# Fitting a helical minibinder to tRNA (guanine-N(7)-)-methyltransferase

This site on tRNA (guanine-N(7)-)-methyltransferase poses a mixed chemical problem. Hydrophobic side chains on a helix and a neighboring strand and loop lie among acids, an amide and backbone groups. A binder must cover the greasy parts without stranding polar atoms away from water.

Target sequence: MSFVDPNQFIITRKRKKYKFALFHNSPLCFEFDEWVPHQVDVVEIGAGNGMFIVELATRHPEQVFVAVDVKGDRLQKGAREAEARGLNNVFFVRARADQLGELFTPNSLNAIWLTFSDPFLRKRSAGRRLTHPHFLKTYAELLQPDGSLIIKHDNPDFFNWSLEQLVTEGWCLKELTFDLHESDLGEDYKILTAYEQRWLSEGRIINFVKAAHR

Starting binder, 66 residues: SLIDEVEELINQIENEGFRELFQRELQKLKEAQRRGEDPEEVEYNLKGLKMLALVIIPNDEIVREQ

Structure prediction before any mutation:
């Protein structure tokens, strides 16, 4: 595996290339074509910088976690934090959401997390939303029968639209709240990253749903 | 009124936990309306709550199995 010196991009002011070199050099990071399927318990789709899944992996060393995002330059932050903590149960895959069926074994995942995914609020962009019916069908195929799709979001229009899609597509809502941090739900759901802490300090309210497909 | 419509829909939710959740949200909107807070935002949120109640009512019986 060739090494890419990230410092060459600092001098040229190509910060995105610097961060992508960090992704490339990490032993926890994989391109779509490098990923070899093995047992995975929990996946976060649209993971961004991956800090949420790093916290989950820290709390649950017995489970295997994968963060998926199209932006390797963002995923490298979570990968570096996982390395700093010495975690061996979390991995970061640069892939599109429409490639998920090629990454994971059907009926194998305990949970799929969607945290603050891009809402794509324009009607013509609805097909890009990670809760669109065609993605929900993929999640249902990948989750084991008792597995759950779990959604946290600060945009109420996206969240409400997502609830409609879940119900229309035959998902059973197991847990629901319109204010996660005032609820009595479990502590894993309430993990605060710096990003979420900033939202809360601005007065934003986080919606939450846990759903299963039967 | 829109509030009355939403309240009647919420009462049709059979799952007690979900019904109580929706009742609390409706109460917040009623209070905002009484105080004269942003009436356009209150109406928007009432319509949203109505749509969610309409979606939830057919599905809440599945969740009741334990």
């Amino acid at each position: 595996m060739s090494f890419v010196d990230p410092n060459q991009f600092i001098i040229t002011r190509k910060r995105k290339k610097y961060k992508f070199a960090l992704f490339h050099n990490s032993p926890l990071c994989f391109e779509f074509d490098e990923w070899v399927p093995h047992q995975v318990d929990v996946v976060e789709i649209g993971a961004g910088n991956g800090m949420f899944i790093v916290e989950l992996a820290t709390r649950h060393p017995e489970q295997v976690f994968v963060a998926v995002d199209v932006k390797g330059d963002r995923l490298q932050k979570g990968a570096r934090e996982a390395e700093a903590r010495g975690l061996n149960n979390v991995f970061f895959v640069r892939a599109r959401a429409d490639q998920l069926g090629e990454l994971f074994t059907p009926n194998s995942l305990n949970a799929i997390w969607l945290t603050f995914s891009d809402p794509f609020l324009r009607k013509r962009s609805a097909g890009r939303r990670l809760t669109h019916p065609h993605f929900l069908k993929t999640y249902a195929e990948l989750l084991q029968p008792d597995g759950s799709l779990i959604i946290k979001h600060d945009n109420p229009d996206f969240f409400n639209w997502s609830l409609e899609q879940l119900v229309t597509e035959g998902w059973c809502l197991k847990e629901l709240t319109f204010d996660l941090h005032e609820s009595d739900l479990g502590e894993d759901y309430k993990i605060l990253t710096a990003y979420e802490q900033r939202w809360l300090s601005e007065g934003r309210i986080i919606n939450f749903v846990k759903a299963a497909h039967r | 009124s829109l509030i009355d419509e939403v309240e009647e829909l919420i009462n049709q939710i059979e799952n007690e936990g979900f019904r109580e959740l929706f009742q609390r949200e409706l109460q917040k909107l009623k209070e905002a309306q009484r105080r004269g807070e942003d009436p356009e935002e209150v109406e928007y949120n009432l319509k949203g709550l109505k749509m969610l109640a309409l979606v939830i009512i057919p599905n809440d019986e599945i969740v009741r199995e334990q």

Every structure and effect described here comes from a computational model rather than a measurement.

The binder's second helix initially rests Phe18, Leu21, Phe22 and Glu25 on the target stretch from Leu173 to Phe178. Its third helix presents Tyr44, Leu52, Val55 and Asn59 to the target helix bearing Asp157 and Val167. Each candidate adds binder mutations to the baseline, the best design so far.

## Candidate 1

What do F18R, L52F and N59K do to the starting design?

Prediction: The candidate comes out behind, with no reliable binding pose. Phe18 and Asn59 ordinarily lie against target Leu173, Leu176 and Val167, nonpolar surfaces that probably suit positive charges poorly. Phenylalanine also adds bulk where Leu52 meets target Asn160, Leu163 and Phe178.

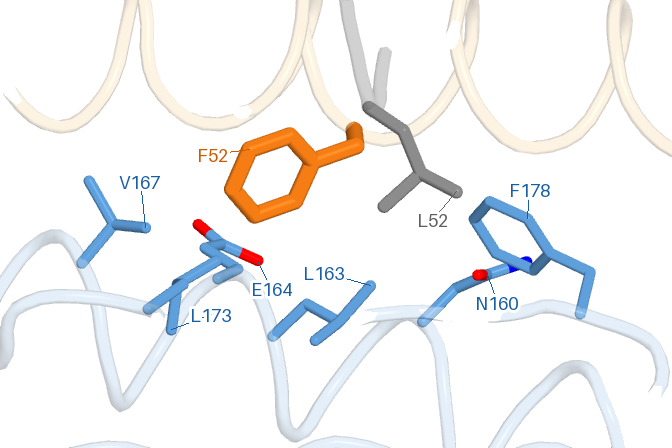
L52F near target Asn160, Leu163 and Phe178, with the old side chain gray, the new one orange and target residues blue. These views use one predicted model apiece and draw its polar contacts as dashes; the description keeps to bonds found in a majority of the models.

## Candidate 2

How does the combination E25P, L52F and I62E fare?

Prediction: It is expected to reduce affinity, and its placement is uncertain. Proline may distort the second helix where Glu25 touches target Phe178. Position 52 again grows, and Ile62, which only grazes target Cys172, becomes charged. Their effects cannot be separated.

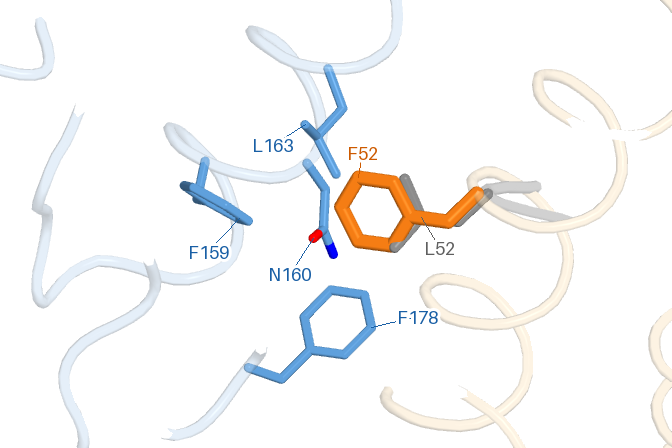
L52F overlaid on the baseline pose, near target Asn160, Leu163 and Phe178.

## Candidate 3

What follows from F18M, E25D and V55A?

Prediction: The calculation disfavors them and settles on no clear pose. All three trim side chains that touch the target: Phe18 at Leu173 and Leu176, Glu25 at Phe178, and Val55 at Glu164 and Val167. Less buried surface is a plausible cost.

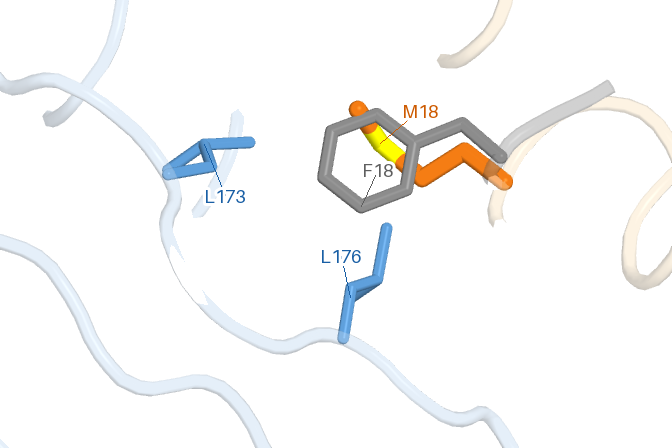
F18M overlaid on the baseline pose, near target Leu173 and Leu176.

## Candidate 4

Do F18H, L21F and F22L help or hurt?

Prediction: This is expected to be a weaker binder, without a dependable pose. Histidine brings polarity to the target's leucines, while exchanging leucine and phenylalanine at 21 and 22 reshapes the surface facing target Phe178. Shape may matter as well as hydrophobicity.

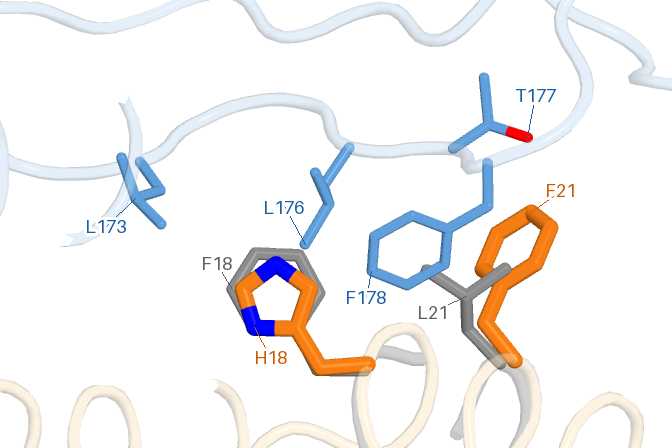
L21F and F18H overlaid on the baseline pose, near target Leu173, Leu176 and Phe178.

## Candidate 5

What happens with Y44L, L52H and V55G?

Prediction: The candidate falls behind in the prediction and cannot be placed confidently. Leucine cannot make Tyr44's hydrogen bond to target Asp157, histidine puts a polar ring by target Leu163, and glycine removes Val55's packing while probably loosening the helix. The starting design remains the baseline.

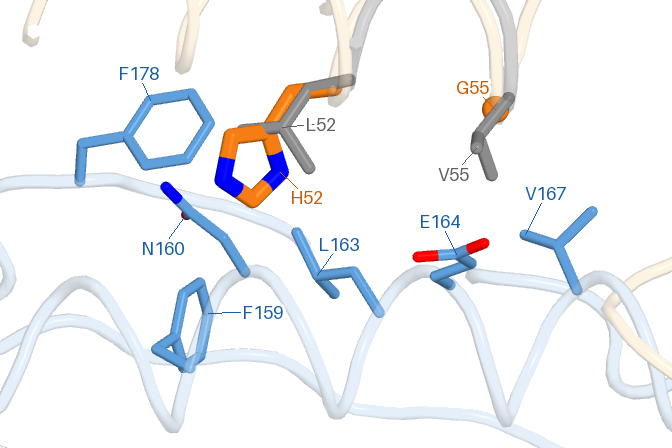
L52H and V55G overlaid on the baseline pose, near target Leu163, Val167 and Phe178.

## Candidate 6

What is the effect of I10V, G48Y and P58K?

Prediction: They are expected to enhance affinity greatly, and become part of the baseline. None of the old residues makes steady target contact, nor does Val10 in the first helix. In the third helix, however, Tyr48 packs against target Asn160 and hydrogen-bonds to it, while Lys58 reaches target Val167.

Binder Asn59 now lies against target Leu173 and hydrogen-bonds to its backbone, and binder Ile62 gains target Gly170. Replacing glycine and proline may steady the helix, though no single mutation can take the credit.

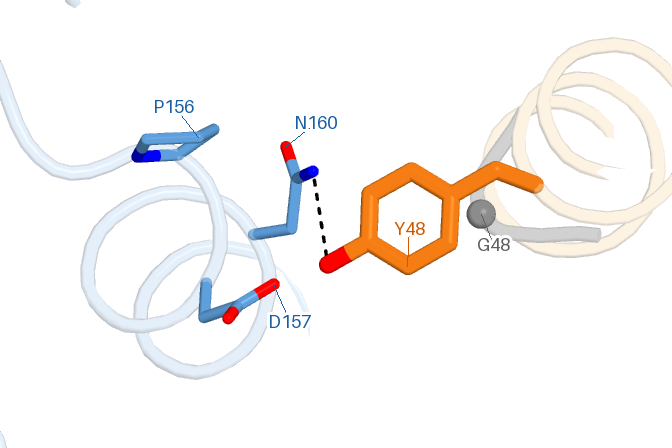
G48Y near target Pro156, Asp157 and Asn160.

## Candidate 7

How do E43R, L54K and I56L change the picture?

Prediction: They are strongly disfavored, leaving no trustworthy pose. In the third helix, Glu43 and Leu54 have no steady target contact, and Ile56 merely brushes target Leu173 and Leu176. The contacts do not explain so large a loss.

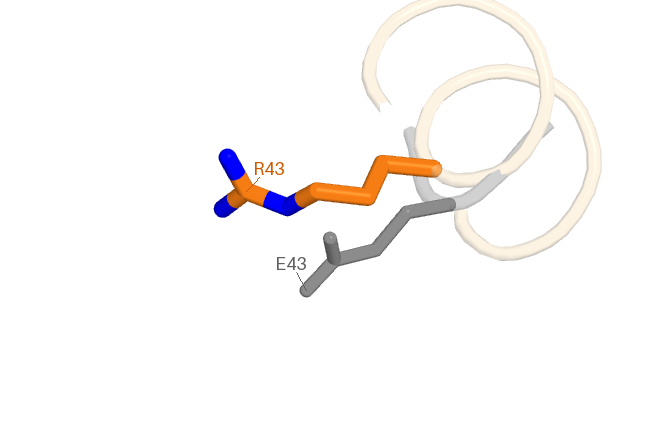
E43R overlaid on the baseline pose, with no target residue near enough to draw.

## Candidate 8

What results from N59S, I62V and V63Y?

Prediction: A much weaker binder is expected. Ser59 touches target Val167 but loses the hydrogen bond to the Leu173 backbone. The shorter Val62 gives up Ile62's contacts with target Val167 and Gly170. Tyr63 meets target Cys172 more fully than valine does, apparently too little to compensate.

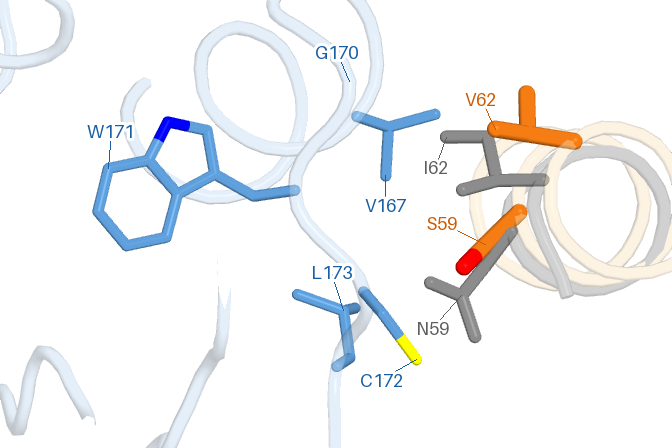
N59S and I62V near target Val167, Gly170 and Leu173.

## Candidate 9

Where do F18M, L21F and Y44L leave the design?

Prediction: It comes out behind the baseline. Phe18 spans target Leu173 through Leu176, whereas Met18 keeps only Leu176. Phe21 retains target Phe178 but loses Leu176 and Thr177. Leu44 loses a faint touch on target Asp157, and binder Glu25 leaves Phe178.

Binder Tyr48 gains a hydrogen bond to target Asp157, and Met51 reaches target Asn160, but thinner coverage of the strand seems to outweigh both.

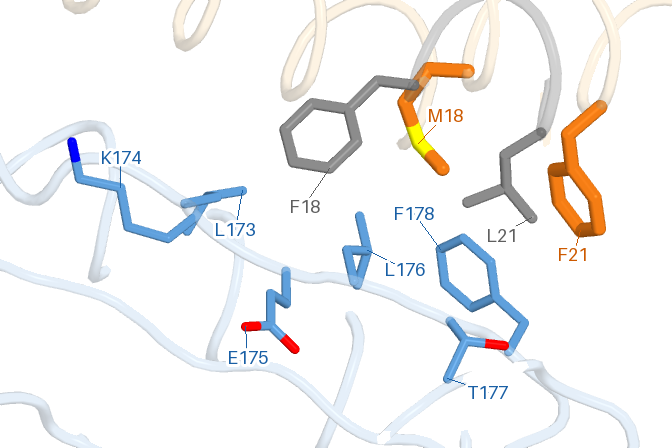
F18M and L21F near target Leu173, Leu176 and Phe178.

## Candidate 10

What does the model make of L52F, N59W and I62N?

Prediction: The candidate trails by a wide margin, with its pose unresolved. Phe52 may crowd target Asn160 and Phe178, tryptophan is a bulky substitute for the amide bonded to the Leu173 backbone, and Asn62 offers target Val167 a polar group.

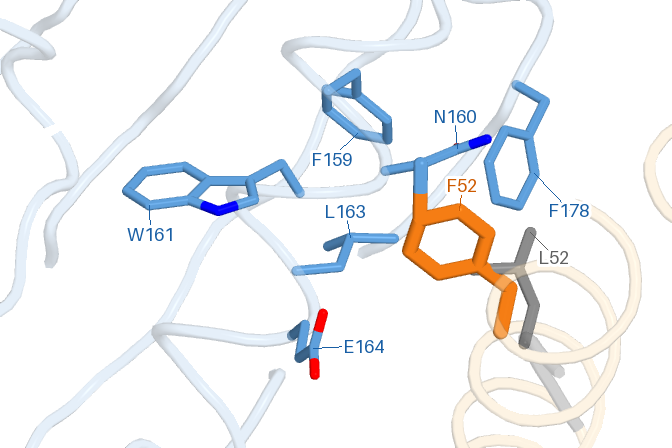
L52F near target Asn160, Leu163 and Phe178.

## Candidate 11

How does the baseline respond to F18W, Y48V and N59I?

Prediction: Affinity is expected to drop sharply, and no convincing pose emerges. Val48 and Ile59 lack the polar groups that hydrogen-bond to target Asn160 and Leu173. Trp18 remains aromatic but may be too large for Phe18's place on the strand.

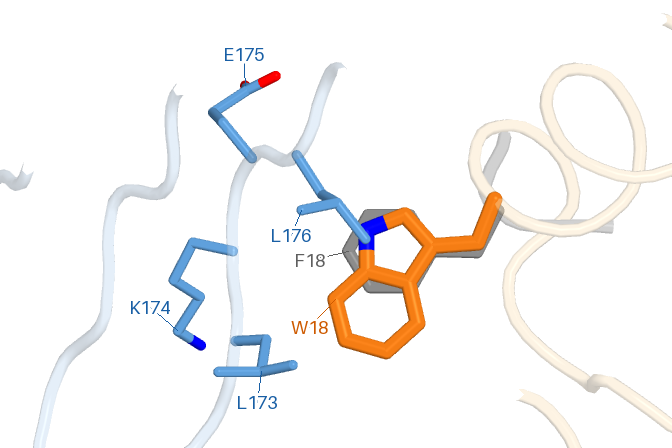
F18W overlaid on the baseline pose, near target Leu173 through Leu176.

## Candidate 12

What comes of L46H, L54K and I56L?

Prediction: The calculation favors this candidate, which becomes the baseline. Positions 46 and 54 make no steady target contact before or after, and Leu56 only skims target Leu176, so the benefit is probably indirect.

Binder Tyr48 gains target Phe178, Met51 gains Asn160, and Gln66 gains Arg214. Meanwhile, binder Phe18 loses target Glu175, Phe22 loses Phe178, and Leu52 loses Asn160. Candidate 7 shares L54K and I56L, so the opposite outcomes suggest that E43R harms, L46H helps, or both.

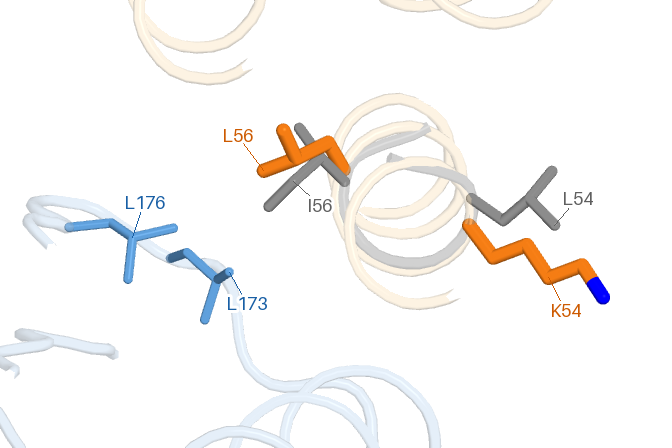
I56L and L54K, shown with target Leu173 and Leu176.

## Candidate 13

What is the outcome of F18Y, L21R and Y44D?

Prediction: They are heavily disfavored, and the binder's position becomes uncertain. A hydroxyl at 18 and a charge at 21 bring polarity to target Leu173, Leu176 and Phe178. Asp44 replaces a hydrogen-bond donor to target Asp157 with a like charge, which probably repels it.

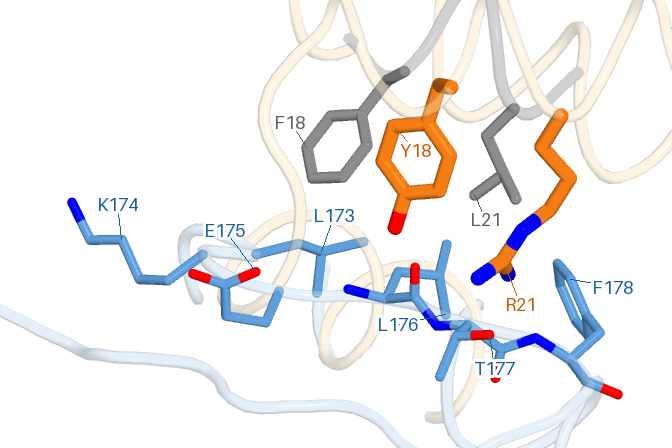
F18Y and L21R overlaid on the baseline pose, near target Leu173, Leu176 and Phe178.

## Candidate 14

How do Y48T, V55W and I62Y compare with the baseline?

Prediction: They come out far behind, with no well-defined pose. Threonine likely falls short of target Asn160 and Phe178, which Tyr48 bridges. Large rings may not fit where Val55 meets target Leu163, Glu164 and Val167, or where Ile62 meets Val167 and the Gly170 loop.

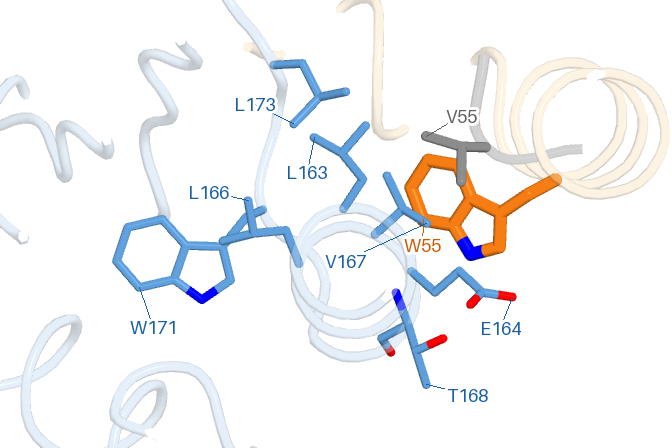
V55W overlaid on the baseline pose, near target Leu163, Glu164 and Val167.

## Candidate 15

What do V55Y, L56F and Q66D bring?

Prediction: The result is expected to be a far weaker binder, again without a reliable pose. Rings at 55 and 56 may crowd the target helix and Leu176. Asp66 could in principle pair with target Arg214, which Gln66 touches, but does not rescue the combination.

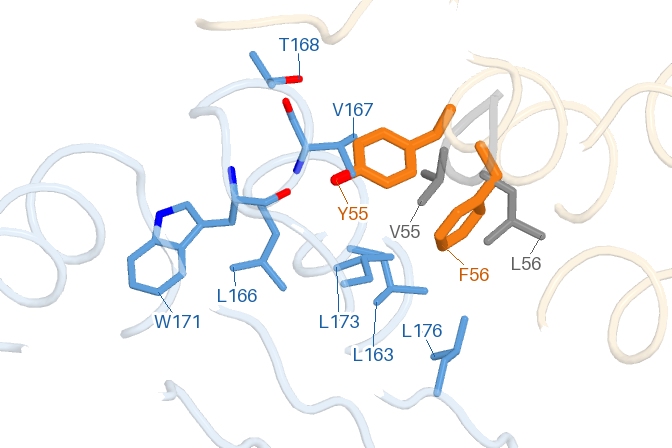
V55Y and L56F overlaid on the baseline pose, near target Leu163, Val167 and Leu176.

## What this target wants

Candidate 12 is the best overall, carrying I10V, L46H, G48Y, L54K, I56L and P58K. It comes out far ahead of the start, with a confidently modelled interface.

Final binder: SLIDEVEELVNQIENEGFRELFQRELQKLKEAQRRGEDPEEVEYNHKYLKMLAKVLIKNDEIVREQ

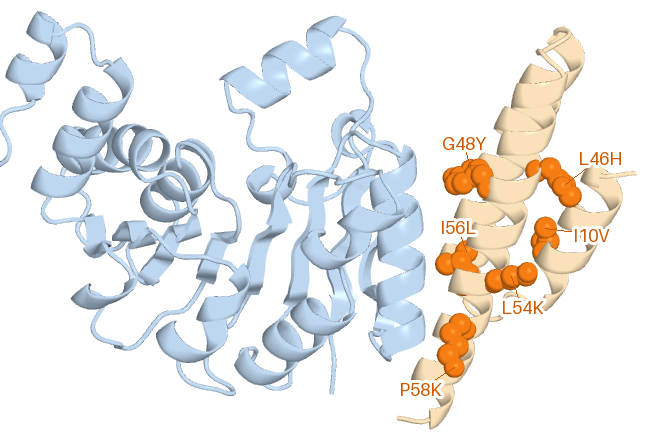
The final complex, with the target pale blue, the binder pale orange and side chains that differ from the start as orange spheres.

Because mutations arrive in groups, preferences at single positions are inferences. On the second helix, the predictions favor hydrophobic Phe18 and Leu21 over target Leu173, Leu176 and Phe178. On the third, they favor a long aromatic Tyr48 across target Asn160 and Phe178, with aliphatic Leu52, Val55 and Ile62 against Phe178, Leu163 and Val167. Binder Met51 and Lys58 extend that packing.

The favored polar contacts are binder Tyr44 to target Asp157 and binder Asn59 to the target Leu173 backbone. The predictions argue against charges on the hydrophobic patch, rings at 52, shrinking or enlarging Val55, shortening Tyr48, and replacing Phe18 or Asn59 with any residue tried. Positions without steady target contact also deserve attention, since changing them can shift predicted affinity either way.